# Side-chain replacements in a nanobody against beta-hydroxyacyl-ACP dehydratase

The target was beta-hydroxyacyl-ACP dehydratase from Chromatiaceae.

Target sequence: MTQQASIKIPADHPAFTGHFPGRPILPGVVLLDEAARCIAGALSLGPEPLWEISRLKFLRPALPGDQLDLRWSTTAAGDIRFRIERAGEALAEGVLRDATP

Starting nanobody, numbered sequentially: QVQLVESGGGLVQPGRSLRLSCAASGYKFSSSIMAWYRQAPGKQRELVASIFNESDPGYADSVKGRFTISRDNGKNTVYLQMNSLKPEDTAVYYCNVVLRYYWGQGTQVTVSS

Predicted starting complex, target first:
Amino acid sequence: MTQQASIKIPADHPAFTGHFPGRPILPGVVLLDEAARCIAGALSLGPEPLWEISRLKFLRPALPGDQLDLRWSTTAAGDIRFRIERAGEALAEGVLRDATP
Amino acid sequence: QVQLVESGGGLVQPGRSLRLSCAASGYKFSSSIMAWYRQAPGKQRELVASIFNESDPGYADSVKGRFTISRDNGKNTVYLQMNSLKPEDTAVYYCNVVLRYYWGQGTQVTVSS
């Protein structure tokens, strides 16, 4: 079963001032962090999961003001497959697992 | 328990090099994204470099071409090679497991005449 959430990238996101003055893009790892937080909340995981990553691709950068669509599904093995899109175009995709002991 | 221990910092003159190391334990290192952050006095902590696998490292614009992140999954260690150091690179450097729940204690880098 596929689940979905929205991610808003605020134009004043703290990640923009330190990395890309003038022409900001969101670092891919910050985008991943936003997505993982949404997934953890939706799945009622503990407050700080130790995420294992078995696959990850960053395809396009997120920009200030972006409204993104996050979709994920959990496999029978417990892997979480996710994809992040902006208006149907993929920005990132991967596979996570909560490995918190 | 997750543990991250940074080392390799010090006082160096501008134009010199340092290599930082971060030894990690207590988790599956090969399935993580590792990052280096830095925090100068009075400033917010900023991302410097990140790595999932050796073919796709990421860098802040201010360090591109001067810094290189790498990892050795056999030693559970991530490195930051810092070349052509500038006074602006002065900061405490922190190793981090991305998704940001586990930080090291930091290692001081000071670039000064």

All structures and binding changes were computed predictions, not laboratory measurements.

## Step 1: V97L and V98K

For the binder carrying V97L and V98K, predicted association was strongly disfavored relative to the starting design. In CDR3, V97 had made no steady target contact, while V98 had packed against target V29. The variant could not be placed reliably. A charged lysine may have suited that nonpolar contact poorly, though the replacements were not separated.

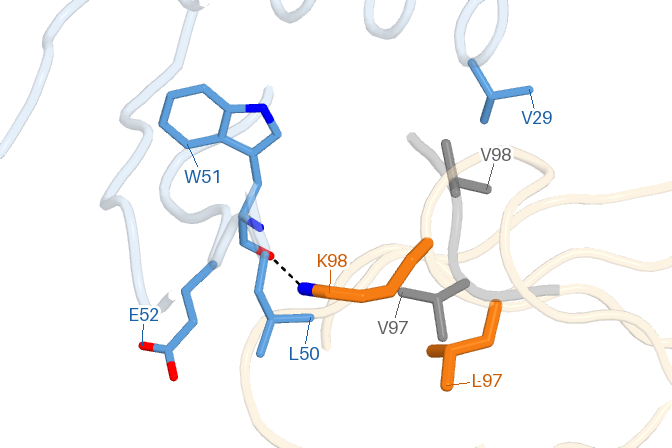
V97L and V98K near target V29 and L50 to E52, with old side chains gray, new ones orange and target residues blue. Only one of the repeated predictions is pictured each time, with dashes for its possible hydrogen bonds; the text counts only contacts that most of the models share.

## Step 2: F52S and V98I

The interaction made by the F52S/V98I variant was predicted to lose strength against the running best. F52, in CDR2, had rested on target strand residues I53 and L56, and V98 on target V29. No dependable bound structure emerged. Serine removed a large hydrophobic surface, a plausible cause, although the bulkier isoleucine may have contributed.

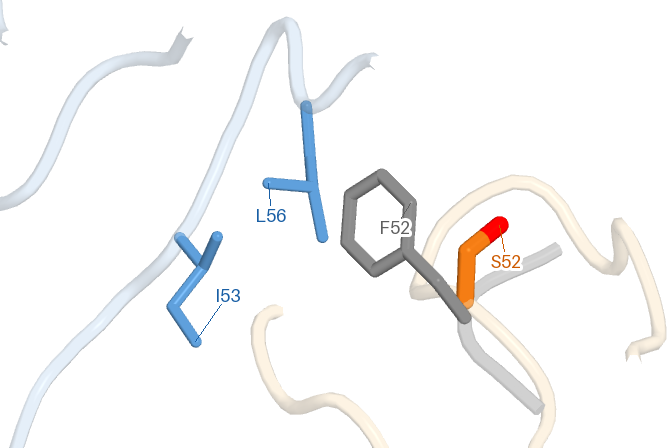
F52S with target I53 and L56.

## Step 3: K28Y and V98Y

Once the binder carried K28Y and V98Y, its expected affinity fell sharply. K28, in CDR1, had lain against target E52, and the variant's placement was uncertain. One tyrosine removed a positive charge beside that glutamate, and the other may have crowded target V29.

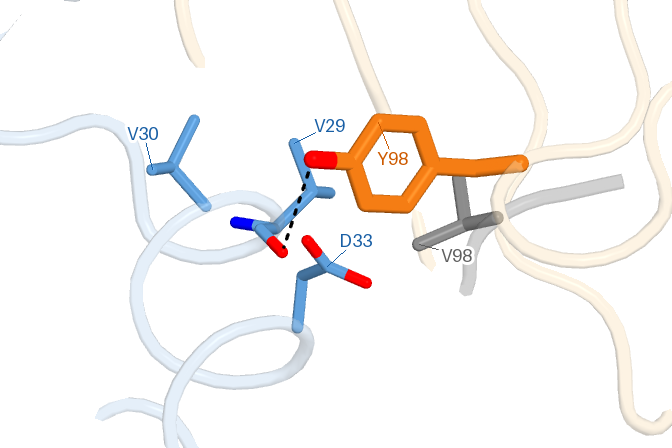
V98Y with target V29, V30 and D33.

## Step 4: Y27L and S31R

Binding was computed for Y27L with S31R, and the pair helped. Both lay in CDR1, where position 27 made no steady target contact before or after. S31 had packed against target E52 and shared a backbone-to-backbone hydrogen bond with target I53. R31 kept both and added a salt bridge to E52.

That charge pairing plausibly outweighed the arginine's proximity to the like-charged target R97 and the loss of binder Y101's contact with target E48, though neither replacement was tested alone. Both were carried forward.

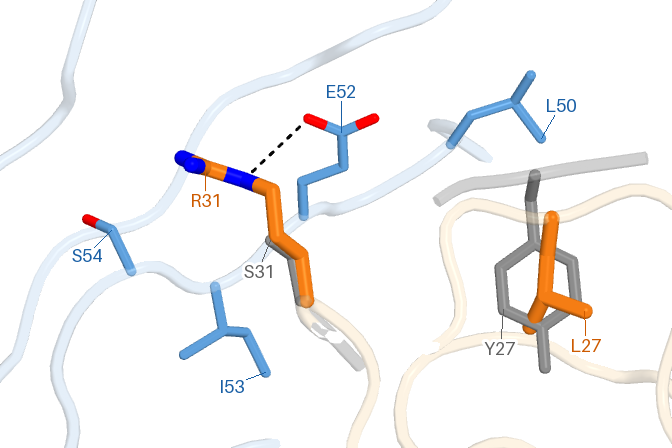
Y27L and S31R with target L50, E52, I53 and S54.

## Step 5: R31V and S50T

With R31V and S50T, predicted affinity fell steeply. R31 had formed the salt bridge with target E52, while S50, in CDR2, had only grazed target V29. The variant had no trustworthy placement. Valine could not pair with a carboxylate, which might explain part of the loss.

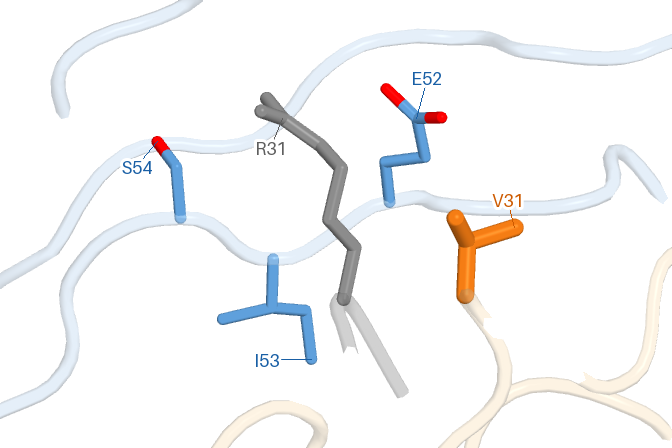
R31V with target E52, I53 and S54.

## Step 6: I33P

The I33P variant's modelled grip on the target was much looser than before. I33, in CDR1, had packed against target I53 and L56, and no reliable complex was obtained with proline. Proline lacks a backbone NH and restricts the chain, so it may have distorted the segment that bonded to target I53.

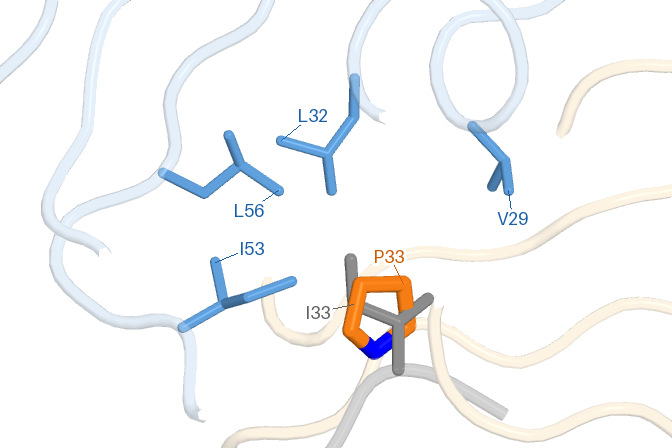
I33P with target V29, L32, I53 and L56.

## Step 7: L27Y and G58E

For the binder carrying L27Y and G58E, predicted association was favored over the running best. The restored Y27, like the leucine, made no steady target contact. G58, in CDR2, had made none either, but E58 lay against target P27 and hydrogen-bonded to the backbone of target G28. Binder I33 also regained contact with target V29, and binder Y101 with target E48.

A carboxylate is a good partner for an exposed backbone NH, so E58 was the likelier contributor, although it was not isolated. Both replacements were kept.

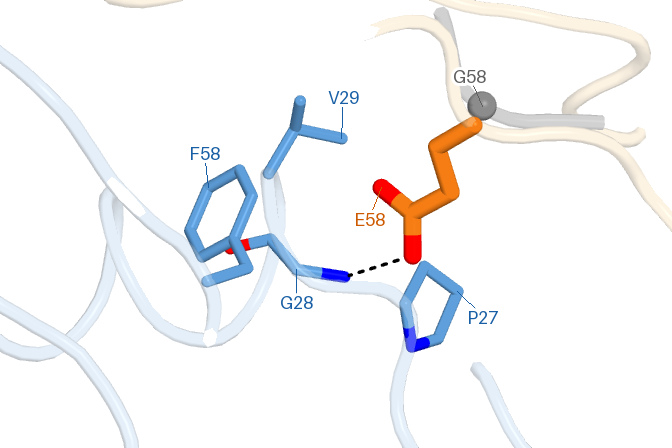
G58E with target P27, G28, V29 and F58.

## Step 8: R31K

The interaction made by the R31K variant was predicted to keep about the strength of the running best. Lysine preserved the packing against target E52 and the backbone bond to target I53. It lost the salt bridge, but also the close approach to target R97. These effects may have cancelled, or a long, positive side chain near E52 may have been enough. R31 was retained.

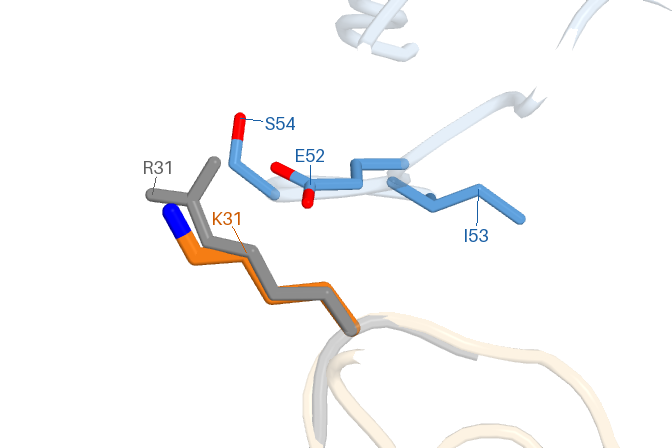
R31K with target E52, I53 and S54.

## Step 9: F52Y and E58A

When the binder carried F52Y and E58A, its expected affinity dropped markedly. F52 had covered target I53, R55 and L56. Y52 touched I53, S54 and L56 and hydrogen-bonded to the backbone of R55, while A58 lost the contacts with target P27 and G28. The new bond may have failed to make up for losing E58, or the hydroxyl may itself have been costly to bury.

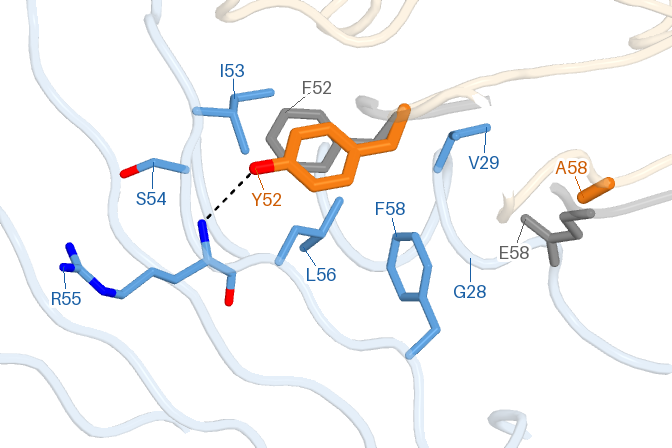
F52Y and E58A with target G28, V29, I53 to L56 and F58.

## Step 10: F52S and E58M

Binding was computed for F52S with E58M, and the pair hurt it badly. The variant could not be positioned with confidence. Serine lacked the ring that had covered target I53, R55 and L56, and methionine lacked the carboxylate that had bonded to target G28, so two anchors were probably weakened together.

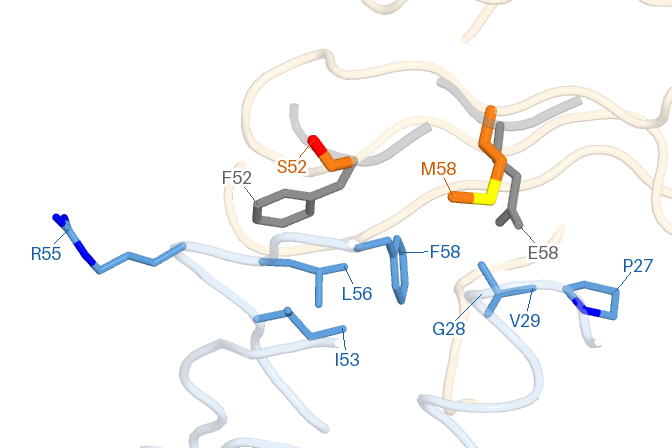
F52S and E58M with target P27 to V29, I53, R55, L56 and F58.

## Step 11: K28D and R31N

With K28D and R31N, predicted affinity fell. K28 had only brushed target E52, and D28 put a like charge beside it. N31 kept the backbone bond to target I53 but lost the packing and salt bridge with E52. Binder Y102 gained contact with target L50, apparently too little to offset the poorer charge match.

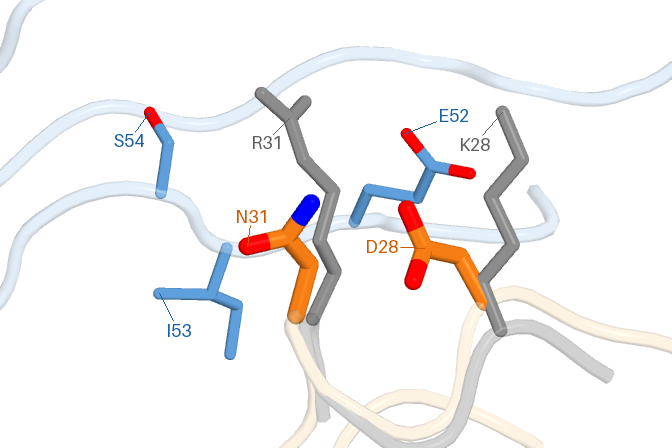
K28D and R31N with target E52, I53 and S54.

## Step 12: R31N

The R31N variant's modelled grip was looser than that of the running best. Asparagine still touched target E52 and kept the backbone bond to target I53, but formed no salt bridge. Since lysine had been tolerated without that bridge, the loss probably reflected the missing positive charge or shorter reach.

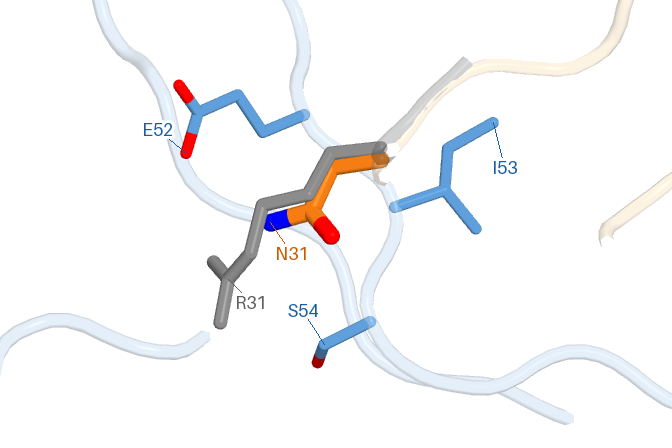
R31N with target E52, I53 and S54.

## Step 13: D56Y and V98E

For the binder carrying D56Y and V98E, predicted association was heavily disfavored relative to the running best. D56, in CDR2, had made no steady target contact, and no reliable complex emerged. Glutamate in place of V98 may have been ill-suited to the nonpolar target V29, though the tyrosine's share was unknown.

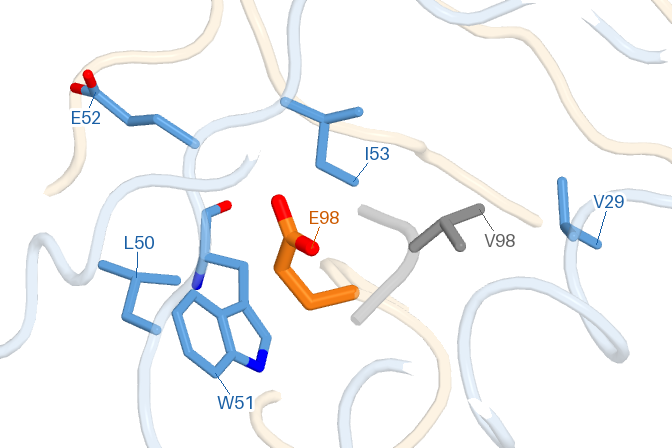
V98E with target V29 and L50 to I53.

## Step 14: F52I

The interaction made by the F52I variant was predicted to lose considerable strength. Isoleucine kept target L56 and reached target F58, but gave up I53 and R55. Binder S50 gained contact with target V29, while binder I33 lost it and binder E58 no longer lay against target P27. Hydrophobicity alone seemed insufficient, perhaps because a branched side chain could not span the strand as the flat ring had.

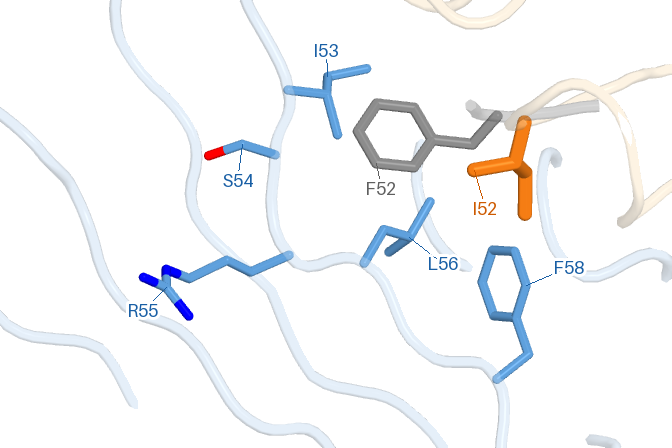
F52I with target I53 to L56 and F58.

## Step 15: I33V

Once the binder carried I33V, its expected affinity rose. I33 had touched target V29, I53 and L56, whereas V33 touched only I53. Fewer contacts did not explain the gain, though the smaller side chain may have let neighboring residues settle closer. V33 was carried forward.

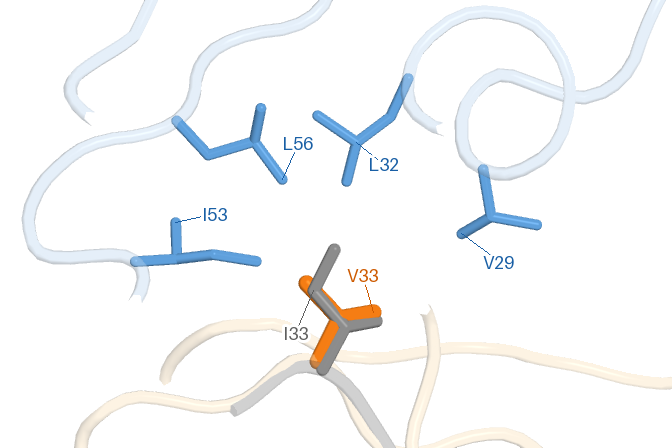
I33V with target V29, L32, I53 and L56.

## Step 16: R31N and F52L

Binding was computed for R31N with F52L, and the pair hurt it severely. N31 again lost the salt bridge to target E52. F52 had by then stretched across target I53, S54, R55 and L56, but L52 only skimmed L56. Binder R100 also lost its hydrogen bond to the backbone of target W51, suggesting a disturbance beyond the replaced positions.

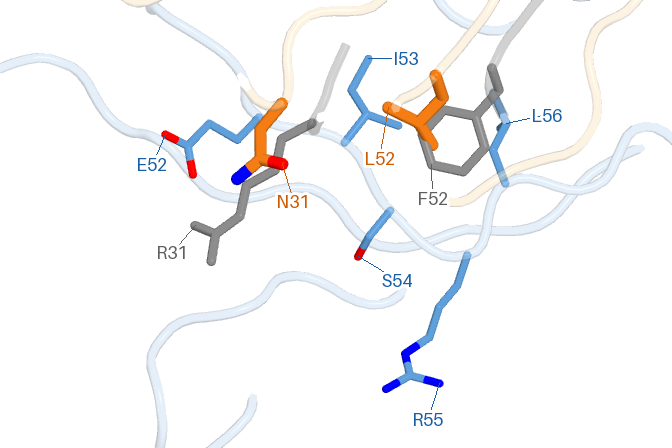
R31N and F52L with target E52 to L56.

## Step 17: F52L

With F52L alone, predicted affinity fell sharply. Leucine touched target L56 and F58 but left I53, S54 and R55, much as isoleucine had shifted. This replacement was therefore enough for a large loss, supporting the inference that the ring's shape mattered.

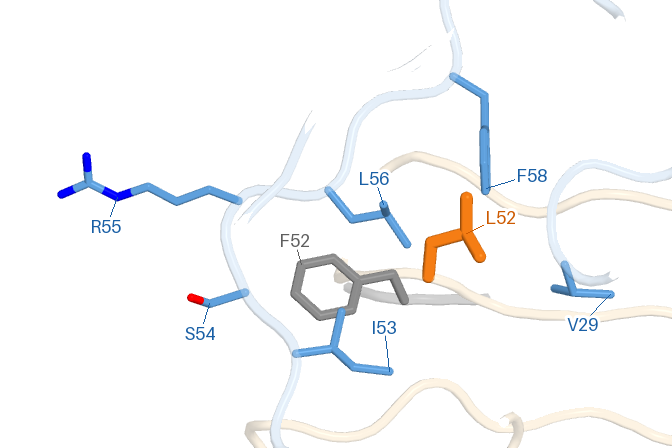
F52L with target V29, I53 to L56 and F58.

## Step 18: R100H

The R100H variant's modelled grip was about as tight as before. R100, in CDR3, had packed against target L50 and hydrogen-bonded to the backbone of target W51. Histidine kept both interactions and also lay against W51. Binder K28 gained contact with target E52, while binder R31 moved near the like-charged target R97. Arginine seemed dispensable when those interactions survived, but R100 stayed in the running best.

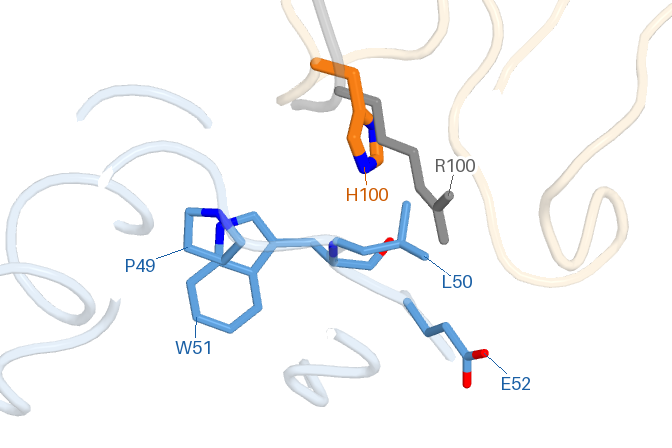
R100H with target P49 to E52.

## Step 19: F52L and Y101N

For the binder carrying F52L and Y101N, predicted association was disfavored relative to the running best. L52 touched target I53, S54 and L56 but not R55. Y101, in CDR3, had hydrogen-bonded to target helix residues D33 and R37, whereas N101 only grazed target E48. Binder framework residue Q44 gained a hydrogen bond to target T17.

The loss was milder than with F52L alone, possibly because the binder sat differently, so the value of Y101's bonds remained unclear. Neither replacement was kept.

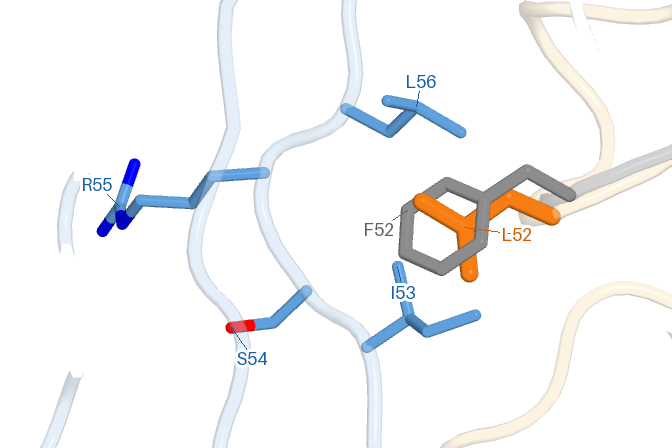
F52L with target I53 to L56.

## The best design

The best design came from step 15. It differed from the start by S31R, I33V and G58E, and was predicted to bind far better, with a confidently modelled interface.

Final sequence: QVQLVESGGGLVQPGRSLRLSCAASGYKFSRSVMAWYRQAPGKQRELVASIFNESDPEYADSVKGRFTISRDNGKNTVYLQMNSLKPEDTAVYYCNVVLRYYWGQGTQVTVSS

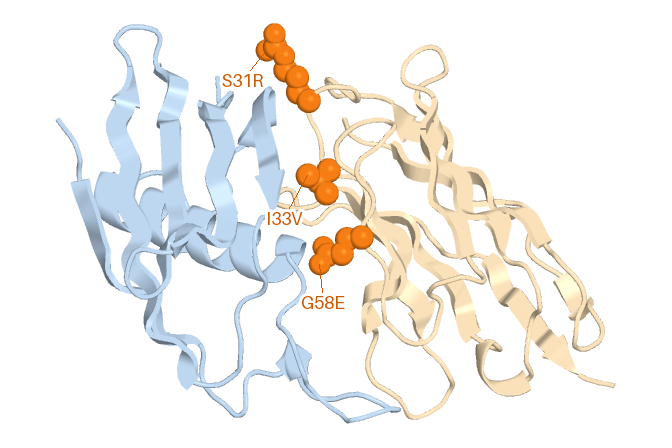
The final complex, with the target pale blue, the binder pale orange and side chains that differ from the start as orange spheres.

## What the predictions favored against this target

Along the target strand, the predictions favored a long, positive side chain at binder position 31, arginine or lysine, beside target E52 and with its backbone bonded to target I53. Binder K28 also formed a salt bridge with E52 in the final model. Position 52 was best as phenylalanine, spanning target I53 to L56, and position 33 as a compact valine against I53.

Around target P27 to V29, the favored design had glutamate at binder position 58 bonded to the G28 backbone, with nonpolar packing from binder L47 and V98. Binder L99, never varied, lay against target L32, D33, A36, W51 and I53. Position 100 accepted arginine or histidine beside target L50 and W51, and binder Y101 bonded to target D33 and R37.

The clearest things to avoid in the binder were proline at 33, asparagine at 31, and leucine or isoleucine at 52. Variants that replaced V98 or E58, or put aspartate at 28, were also predicted to bind less well, but each carried a second replacement, leaving those preferences less certain.